# Side-chain replacements in a minibinder against oyster CDC23

The target is cell division cycle protein 23 (CDC23) homolog isoform X2 from oysters (Ostreidae), possibly a single domain of it. The site comprises its largely hydrophobic N-terminal helix, together with a nearby loop and the start of the helix that follows.

Target sequence: MKHFFLGHIYLELQLNEEGLKIYQHLMDKGFVKSSFIVSQVAMAYNNMREVYMTVNAFTELTKMDPNRLENMDYFSNTLYIKEMRADLAHLAHRCCDIDKYREETCVVIGKCE

The binder has 71 residues and meets the site with two helices and an N-terminal loop.

Starting design: NARVPSFKEIRQEVNEMPSDIAESTAVYKKKLRKRGFSEKEVSEKASSMVKKAKKDFQLFIDELIVLQLNN

Structure prediction before any mutation:
Amino acid sequence: MKHFFLGHIYLELQLNEEGLKIYQHLMDKGFVKSSFIVSQVAMAYNNMREVYMTVNAFTELTKMDPNRLENMDYFSNTLYIKEMRADLAHLAHRCCDIDKYREETCVVIGKCE
Amino acid sequence: NARVPSFKEIRQEVNEMPSDIAESTAVYKKKLRKRGFSEKEVSEKASSMVKKAKKDFQLFIDELIVLQLNN
Repeated sequence: MKHFFLGHIYLELQLNEEGLKIYQHLMDKGFVKSSFIVSQVAMAYNNMREVYMTVNAFTELTKMDPNRLENMDYFSNTLYIKEMRADLAHLAHRCCDIDKYREETCVVIGKCE
Repeated sequence: NARVPSFKEIRQEVNEMPSDIAESTAVYKKKLRKRGFSEKEVSEKASSMVKKAKKDFQLFIDELIVLQLNN
């Protein structure tokens, strides 16, 4: 899986557009869309400041993996910027139900306030 | 168009992982040197990337196995 590792490298180097092309290539090869790939796509859009695409990707991610806390702090920041207060409050509630003491949850709660 | 890979396909990806990660690490080191990092920094950054990439690869493989079992 060369493309899996290349995508990792591109995101580490902040080459976000190249990373997106790699992850799209993986999905186009017919592999089922995994929560990991969706999370990497969400982070790539976040790094590019593509607010609409970031929200869409994180929304899909939370449907695929309802108990995920990793990177939810970045999702909360994007919701805050878009002034999506109801969605932000819902995210805060979900993160608290999963683990109210995780760093990600604390950040999400802080964005809500 | 999305499909769940077979267990044979998943096994093949796991078997190729050592070669794929070594090849990708060489690409990463080359790009780091081009950016002007010292050999010490290149080695440290590559080691950190390999550790993270192996962990993420295992999570990805585990997810594919679960999806195939539910297919």

Each trial modifies the parent, meaning the best design so far. Residues belong to the binder unless assigned to the target. All structures and outcomes are computed predictions, plausible but untested by experiment.

## Trial 1: E23Q/L32H/F60R/E63D

On helix 1, E23 forms a salt bridge with target K2 and L32 grazes target L13. On helix 2, F60 rests against target M1, F4, S34 and I37, and E63 hydrogen-bonds to target S35. Given these replacements, the binder is predicted to bind worse. No reliable pose emerges; placing arginine in a mostly nonpolar patch is one plausible cause.

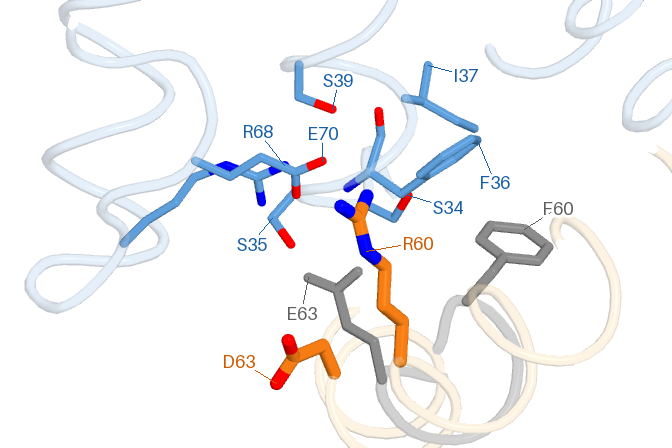
F60R and E63D overlaid on the parent's pose near target S34, S35, F36 and I37, with old side chains gray, new ones orange and target residues blue. In every panel, a dashed line is a polar contact in that particular model; the description keeps to bonds found in a majority of the models.

## Trial 2: D20R/R35K/K52R/E63Q

D20 and R35 on helix 1 hydrogen-bond to the target backbone at M1 and L13, respectively. K52 touches target H8, and E63 bonds to target S35. With these replacements, modelled binding appears diminished. The binder's placement is uncertain, but reversing the charge beside target K2 may contribute.

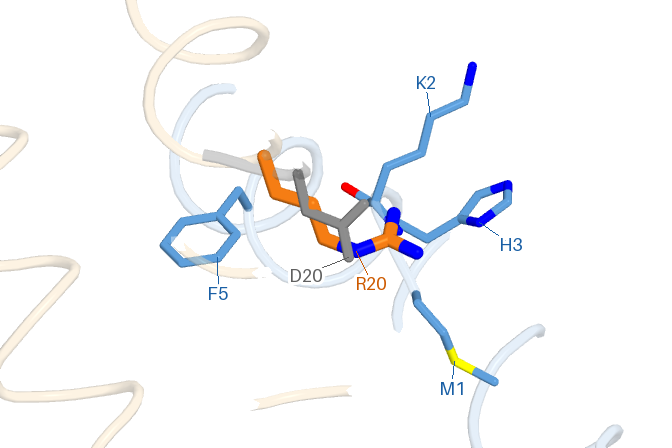
D20R with target M1, K2, H3 and F5.

## Trial 3: Y28D/E63G

Y28 on helix 1 covers target I9 and L13, while E63 lies against target S34 and S35. The variant is predicted to perform worse than the parent. It has no dependable pose, possibly because it gives up both hydrophobic cover and a hydrogen-bonding side chain.

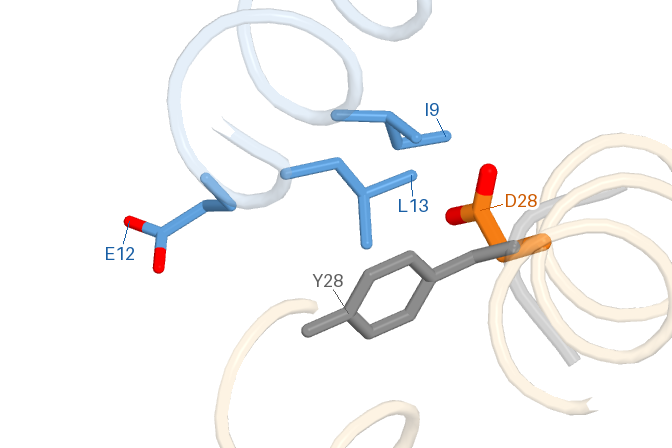
Y28D overlaid on the parent's pose near target I9, E12 and L13.

## Trial 4: A53M

A53 on helix 2 contacts target F5. The A53M variant is expected to bind more avidly than the parent and is carried forward. Methionine retains target F5 and reaches target H8 and I9, probably filling space that alanine leaves empty. Nearby, M49 shifts from target I9 to target E12, and D56 gains target F4.

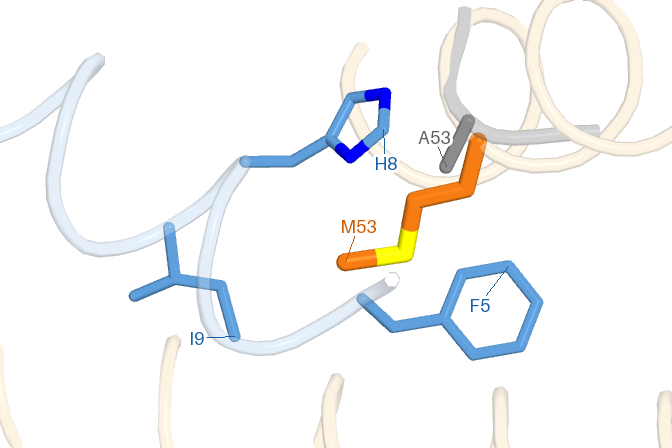
A53M with target F5, H8 and I9.

## Trial 5: D20W/R35Y

D20 and R35 bond to the backbone at opposite ends of the target's first helix. Under D20W/R35Y, the computed interaction is strongly disfavoured. No credible pose results, which suggests that bulky aromatics cannot stand in for one or both polar anchors.

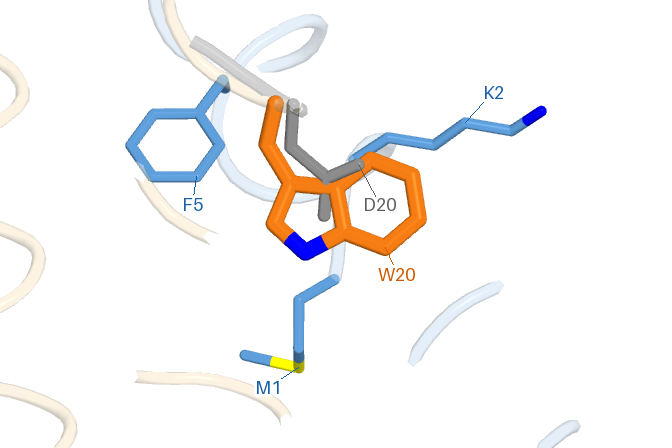
D20W with target M1, K2 and F5.

## Trial 6: M53F

M53 spans target F5, H8 and I9. Given M53F, the binder is predicted to bind worse. The ring keeps target F5 and H8 but loses I9. M17 also leaves target F5, although D20 and S24 gain contacts. A rigid ring probably fits this space less well than flexible methionine.

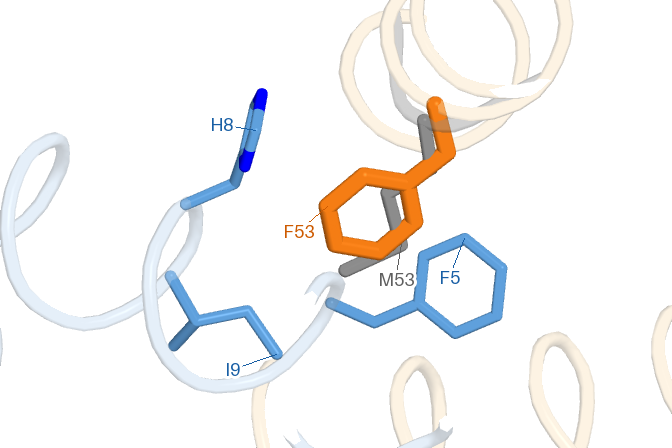
M53F with target F5, H8 and I9.

## Trial 7: S24T/K31L

On helix 1, S24 only brushes target K2, F5, L6 and I9, and K31 leans on target L13. With S24T/K31L, modelled binding appears enhanced, and both replacements are kept. T24 now sits firmly against target K2, F5 and L6, while L31 offers target L13 a nonpolar partner. Either change could improve hydrophobic packing.

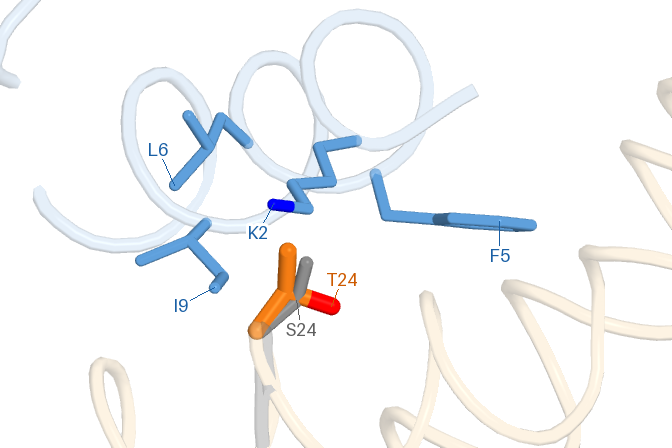
S24T with target K2, F5, L6 and I9.

## Trial 8: I21F

I21 on helix 1 abuts target F5. The I21F variant is predicted to perform worse than the parent. F21 still meets target F5, but M53 loses target I9, suggesting that the added bulk disturbs neighbouring packing.

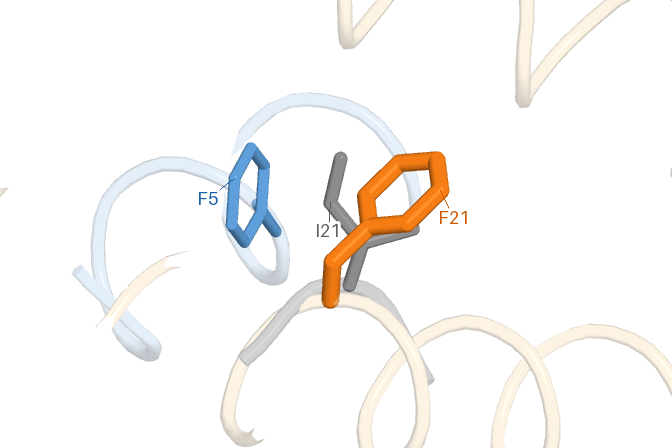
I21F with target F5.

## Trial 9: E16Q/M17F/E23Q/L67M

E16 and L67 skim target M1 and K33, respectively; M17 contacts target F5, and E23 pairs with target K2. The variant is expected to bind less avidly than the parent. Q16 has no stable contact, M67 stays marginal, and F17 meets target F5 while I21 loses it. That loss may matter, as may the reduction of the salt bridge to a hydrogen bond from Q23.

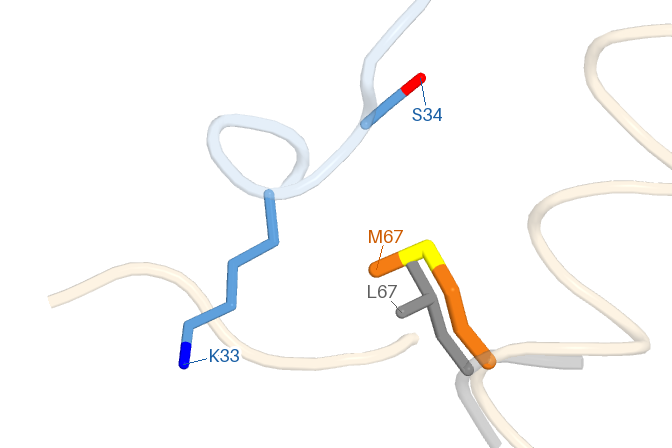
L67M with target K33 and S34.

## Trial 10: V4L/E13Y/Y28F/N71Q

On helix 1, E13 bonds to the backbone of target M1, and Y28 covers target I9, E12 and L13. In the terminal loops, V4 grazes target G30 and N71 has no lasting contact. The computed interaction is favoured, and this variant becomes the parent. Y13 gives up the hydrogen bond but lies against target M1 and F31, while the other positions keep their contact patterns. Bridging the target's helix and loop may explain the gain, although Y13 is not tested alone.

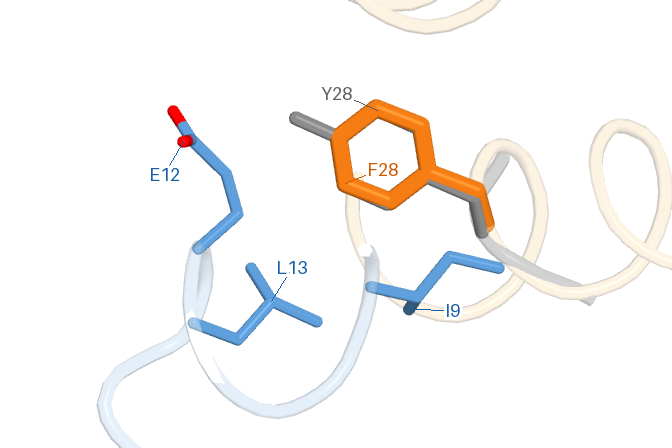
Y28F with target I9, E12 and L13.

## Trial 11: S19R/F37Y

Neither S19 on helix 1 nor F37 in the connecting loop steadily touches the target. Given S19R/F37Y, the binder is predicted to bind about as before, and the parent stays. Both new residues also remain off the interface.

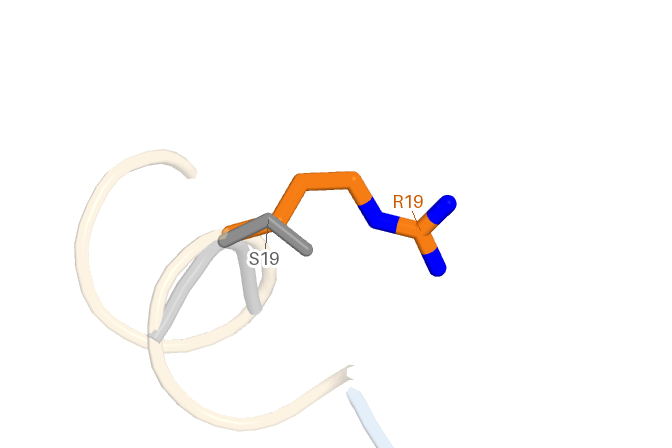
S19R, with no target residue near enough to draw.

## Trial 12: F37Y

Here F37, away from the interface, is replaced alone. With F37Y, modelled binding appears essentially unaffected, and the replacement is not kept. The added hydroxyl finds no target partner.

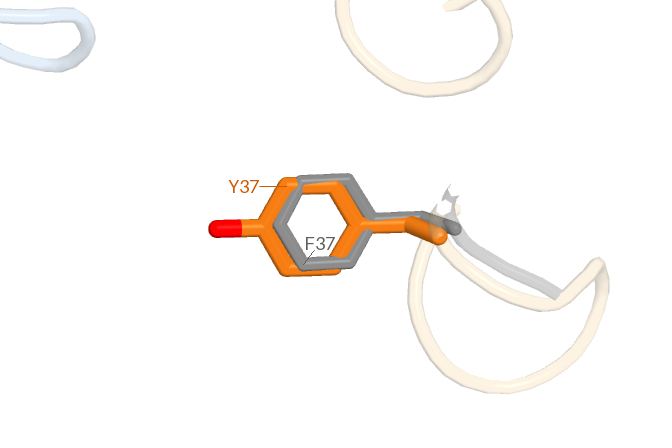
F37Y, with no target residue within drawing range.

## Trial 13: R3Y/I21Y

R3 in the N-terminal loop brushes target K29 and G30, and I21 contacts target F5. The variant is predicted to perform far worse than the parent. Y3 settles on target G30 and A2 on target K33, but Y21 scarcely reaches target F5 and M53 loses target I9. The resemblance to I21F points to position 21 as a likely cause.

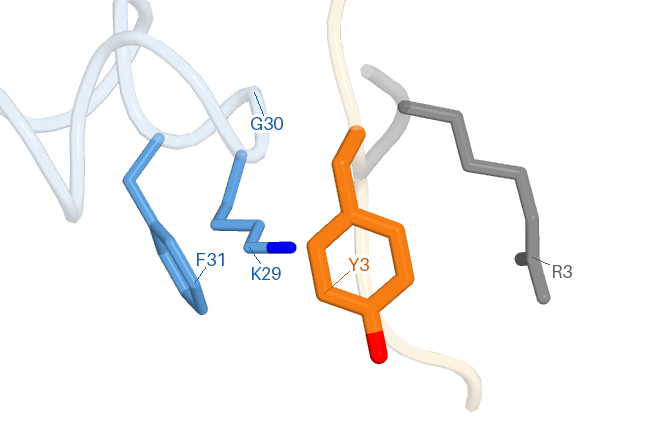
R3Y with target K29, G30 and F31.

## Trial 14: I21R/F57D/E63N/L64F

I21 touches target F5. On helix 2, F57 covers target M1, F4 and F5, E63 bonds to target S34 and S35, and L64 meets target F31. The variant is expected to bind far less avidly than the parent. It cannot be placed reliably, plausibly because charges now occupy the hydrophobic centre of the interface.

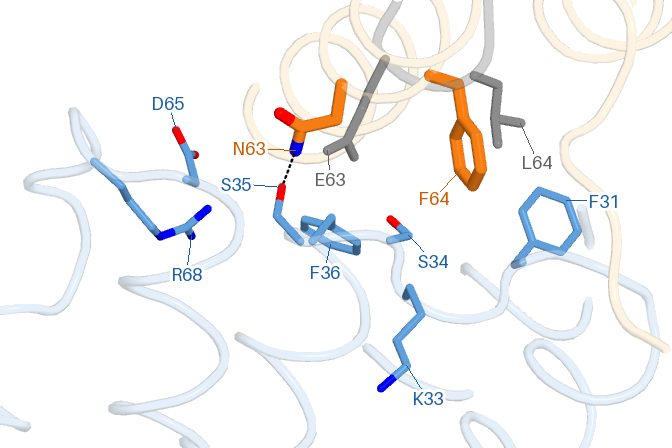
E63N and L64F with target F31, K33, S34, S35 and F36.

## Trial 15: I21W/M53K

I21 and M53 both contact target F5, and M53 extends to target H8 and I9. Under I21W/M53K, the computed interaction is strongly disfavoured. W21 retains target F5, but K53 holds only target H8. M49 shifts from target H8 and E12 to I9, and P5 loses target F31. Extra bulk and a charge in nonpolar surroundings may both contribute.

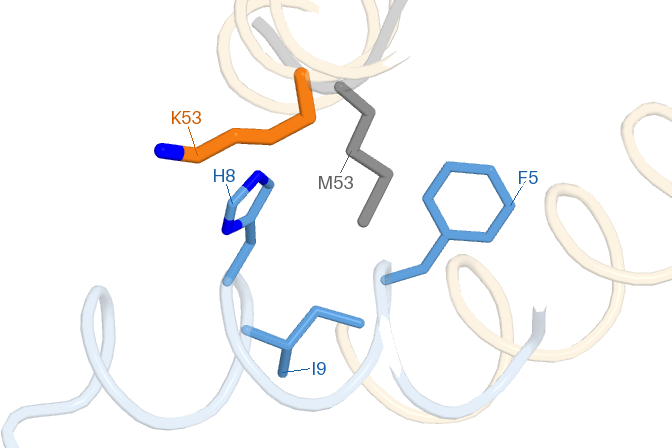
M53K with target F5, H8 and I9.

## Trial 16: R3P/M17E/P18D/Q58K

R3 skims target K29 and G30, and M17 contacts target F5. P18 on helix 1 and Q58 on helix 2 lack stable target contacts. Given these replacements, the binder is predicted to bind better, and all are carried forward. A2 gains target K29, but P3 remains peripheral and E17 only grazes target F5, so the contacts hardly explain the gain. Removing a proline from helix 1 might stabilise the binder.

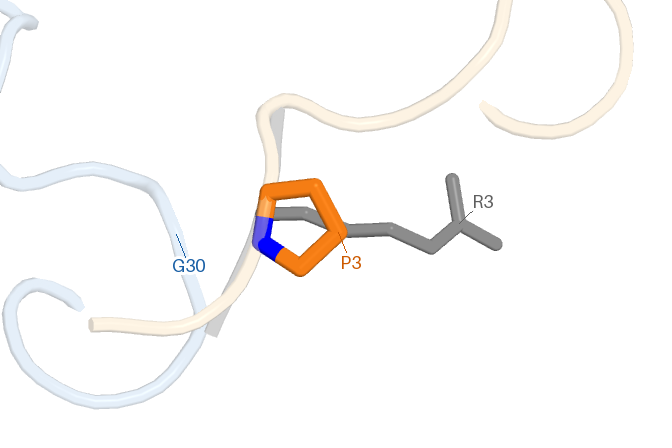
R3P with target G30.

## Trial 17: N15L/F28Y/R35Q/L59I

F28 covers target I9, E12 and L13, and R35 bonds to the backbone of target L13. N15 and L59 are helical positions off the interface. With these replacements, modelled binding appears little changed, and the parent stays. Y28 loses target E12 and Q35 loses the hydrogen bond, so neither contact seems essential.

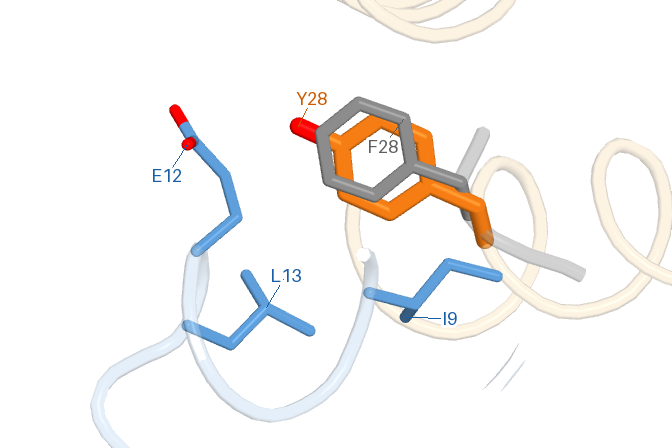
F28Y with target I9, E12 and L13.

## Trial 18: A26I

A26 on helix 1 makes no persistent target contact. The A26I variant is predicted to perform on par with the parent and is not adopted. Isoleucine likewise has no target partner, which probably accounts for the result.

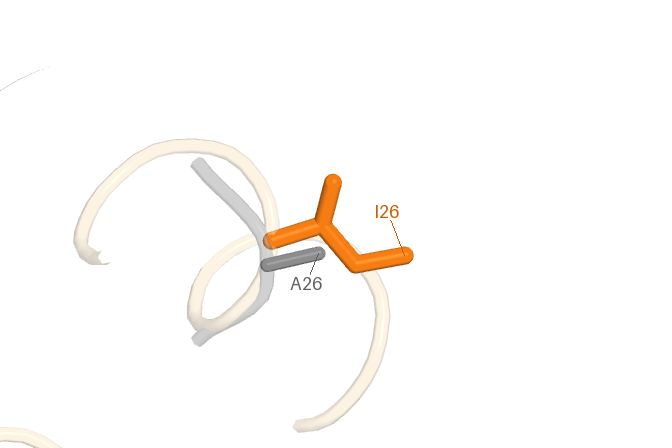
A26I, with no target residue close enough to show.

## Trial 19: E17K/D20E/L31I/F57Y

E17 grazes target F5, D20 bonds to the backbone of target M1, L31 meets target L13, and F57 covers target M1, F4 and F5. The variant is expected to bind about as well as the parent, which is retained. E20 adds a bond to the backbone of target K2, and the other contacts persist. The changes are probably tolerated because they are conservative, apart from a charge reversal at the interface's edge.

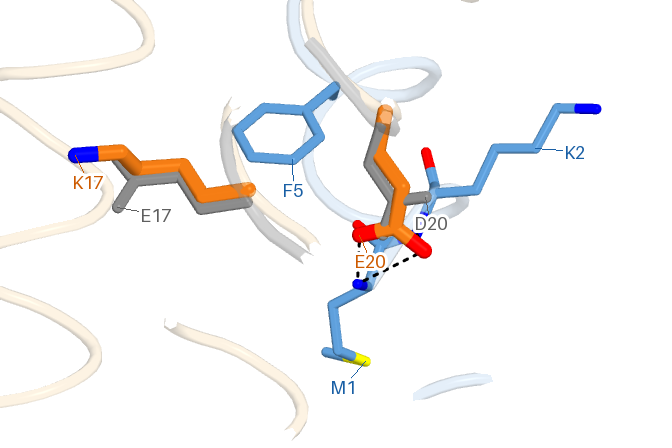
D20E and E17K with target M1, K2 and F5.

## The final design

The best design comes from trial 16 and combines A53M, S24T/K31L, V4L/E13Y/Y28F/N71Q and R3P/M17E/P18D/Q58K. It is predicted to bind far better than the starting design, and its interface is modelled with confidence.

Final sequence: NAPLPSFKEIRQYVNEEDSDIAETTAVFKKLLRKRGFSEKEVSEKASSMVKKMKKDFKLFIDELIVLQLNQ

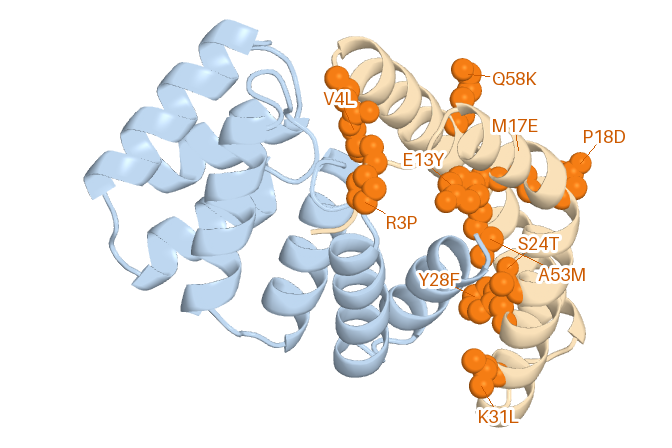
The final complex, with the target pale blue, the binder pale orange and side chains that differ from the start as orange spheres.

## What this target wants from a binder

The predictions favour closely fitted nonpolar side chains along the target's first helix. I21, T24, M53 and F57 surround target F5, while F28 and L31 cover target L13. The clearest preferences, each isolated by single replacements, are methionine over alanine or phenylalanine at 53 and isoleucine over phenylalanine at 21. Positions 28 and 57 appear to accept phenylalanine or tyrosine, and 31 leucine or isoleucine. P5, Y13, F60 and L64 extend the packing to target F31.

At the rim, the favoured designs keep an acidic residue at 20 for the backbone of target M1, E23 for target K2, D56 for target H8 and E63 for target S35. Every variant that replaces E23 or E63 fares worse, though always alongside other changes. The hydrogen bond from R35 appears dispensable.

The predictions argue against aromatics at 21 and, from combined replacements only, against charges at 21, 28, 53, 57 and 60 or a bulky or basic residue at 20. The replacements tried at outlying positions 19, 26 and 37 offer no predicted benefit.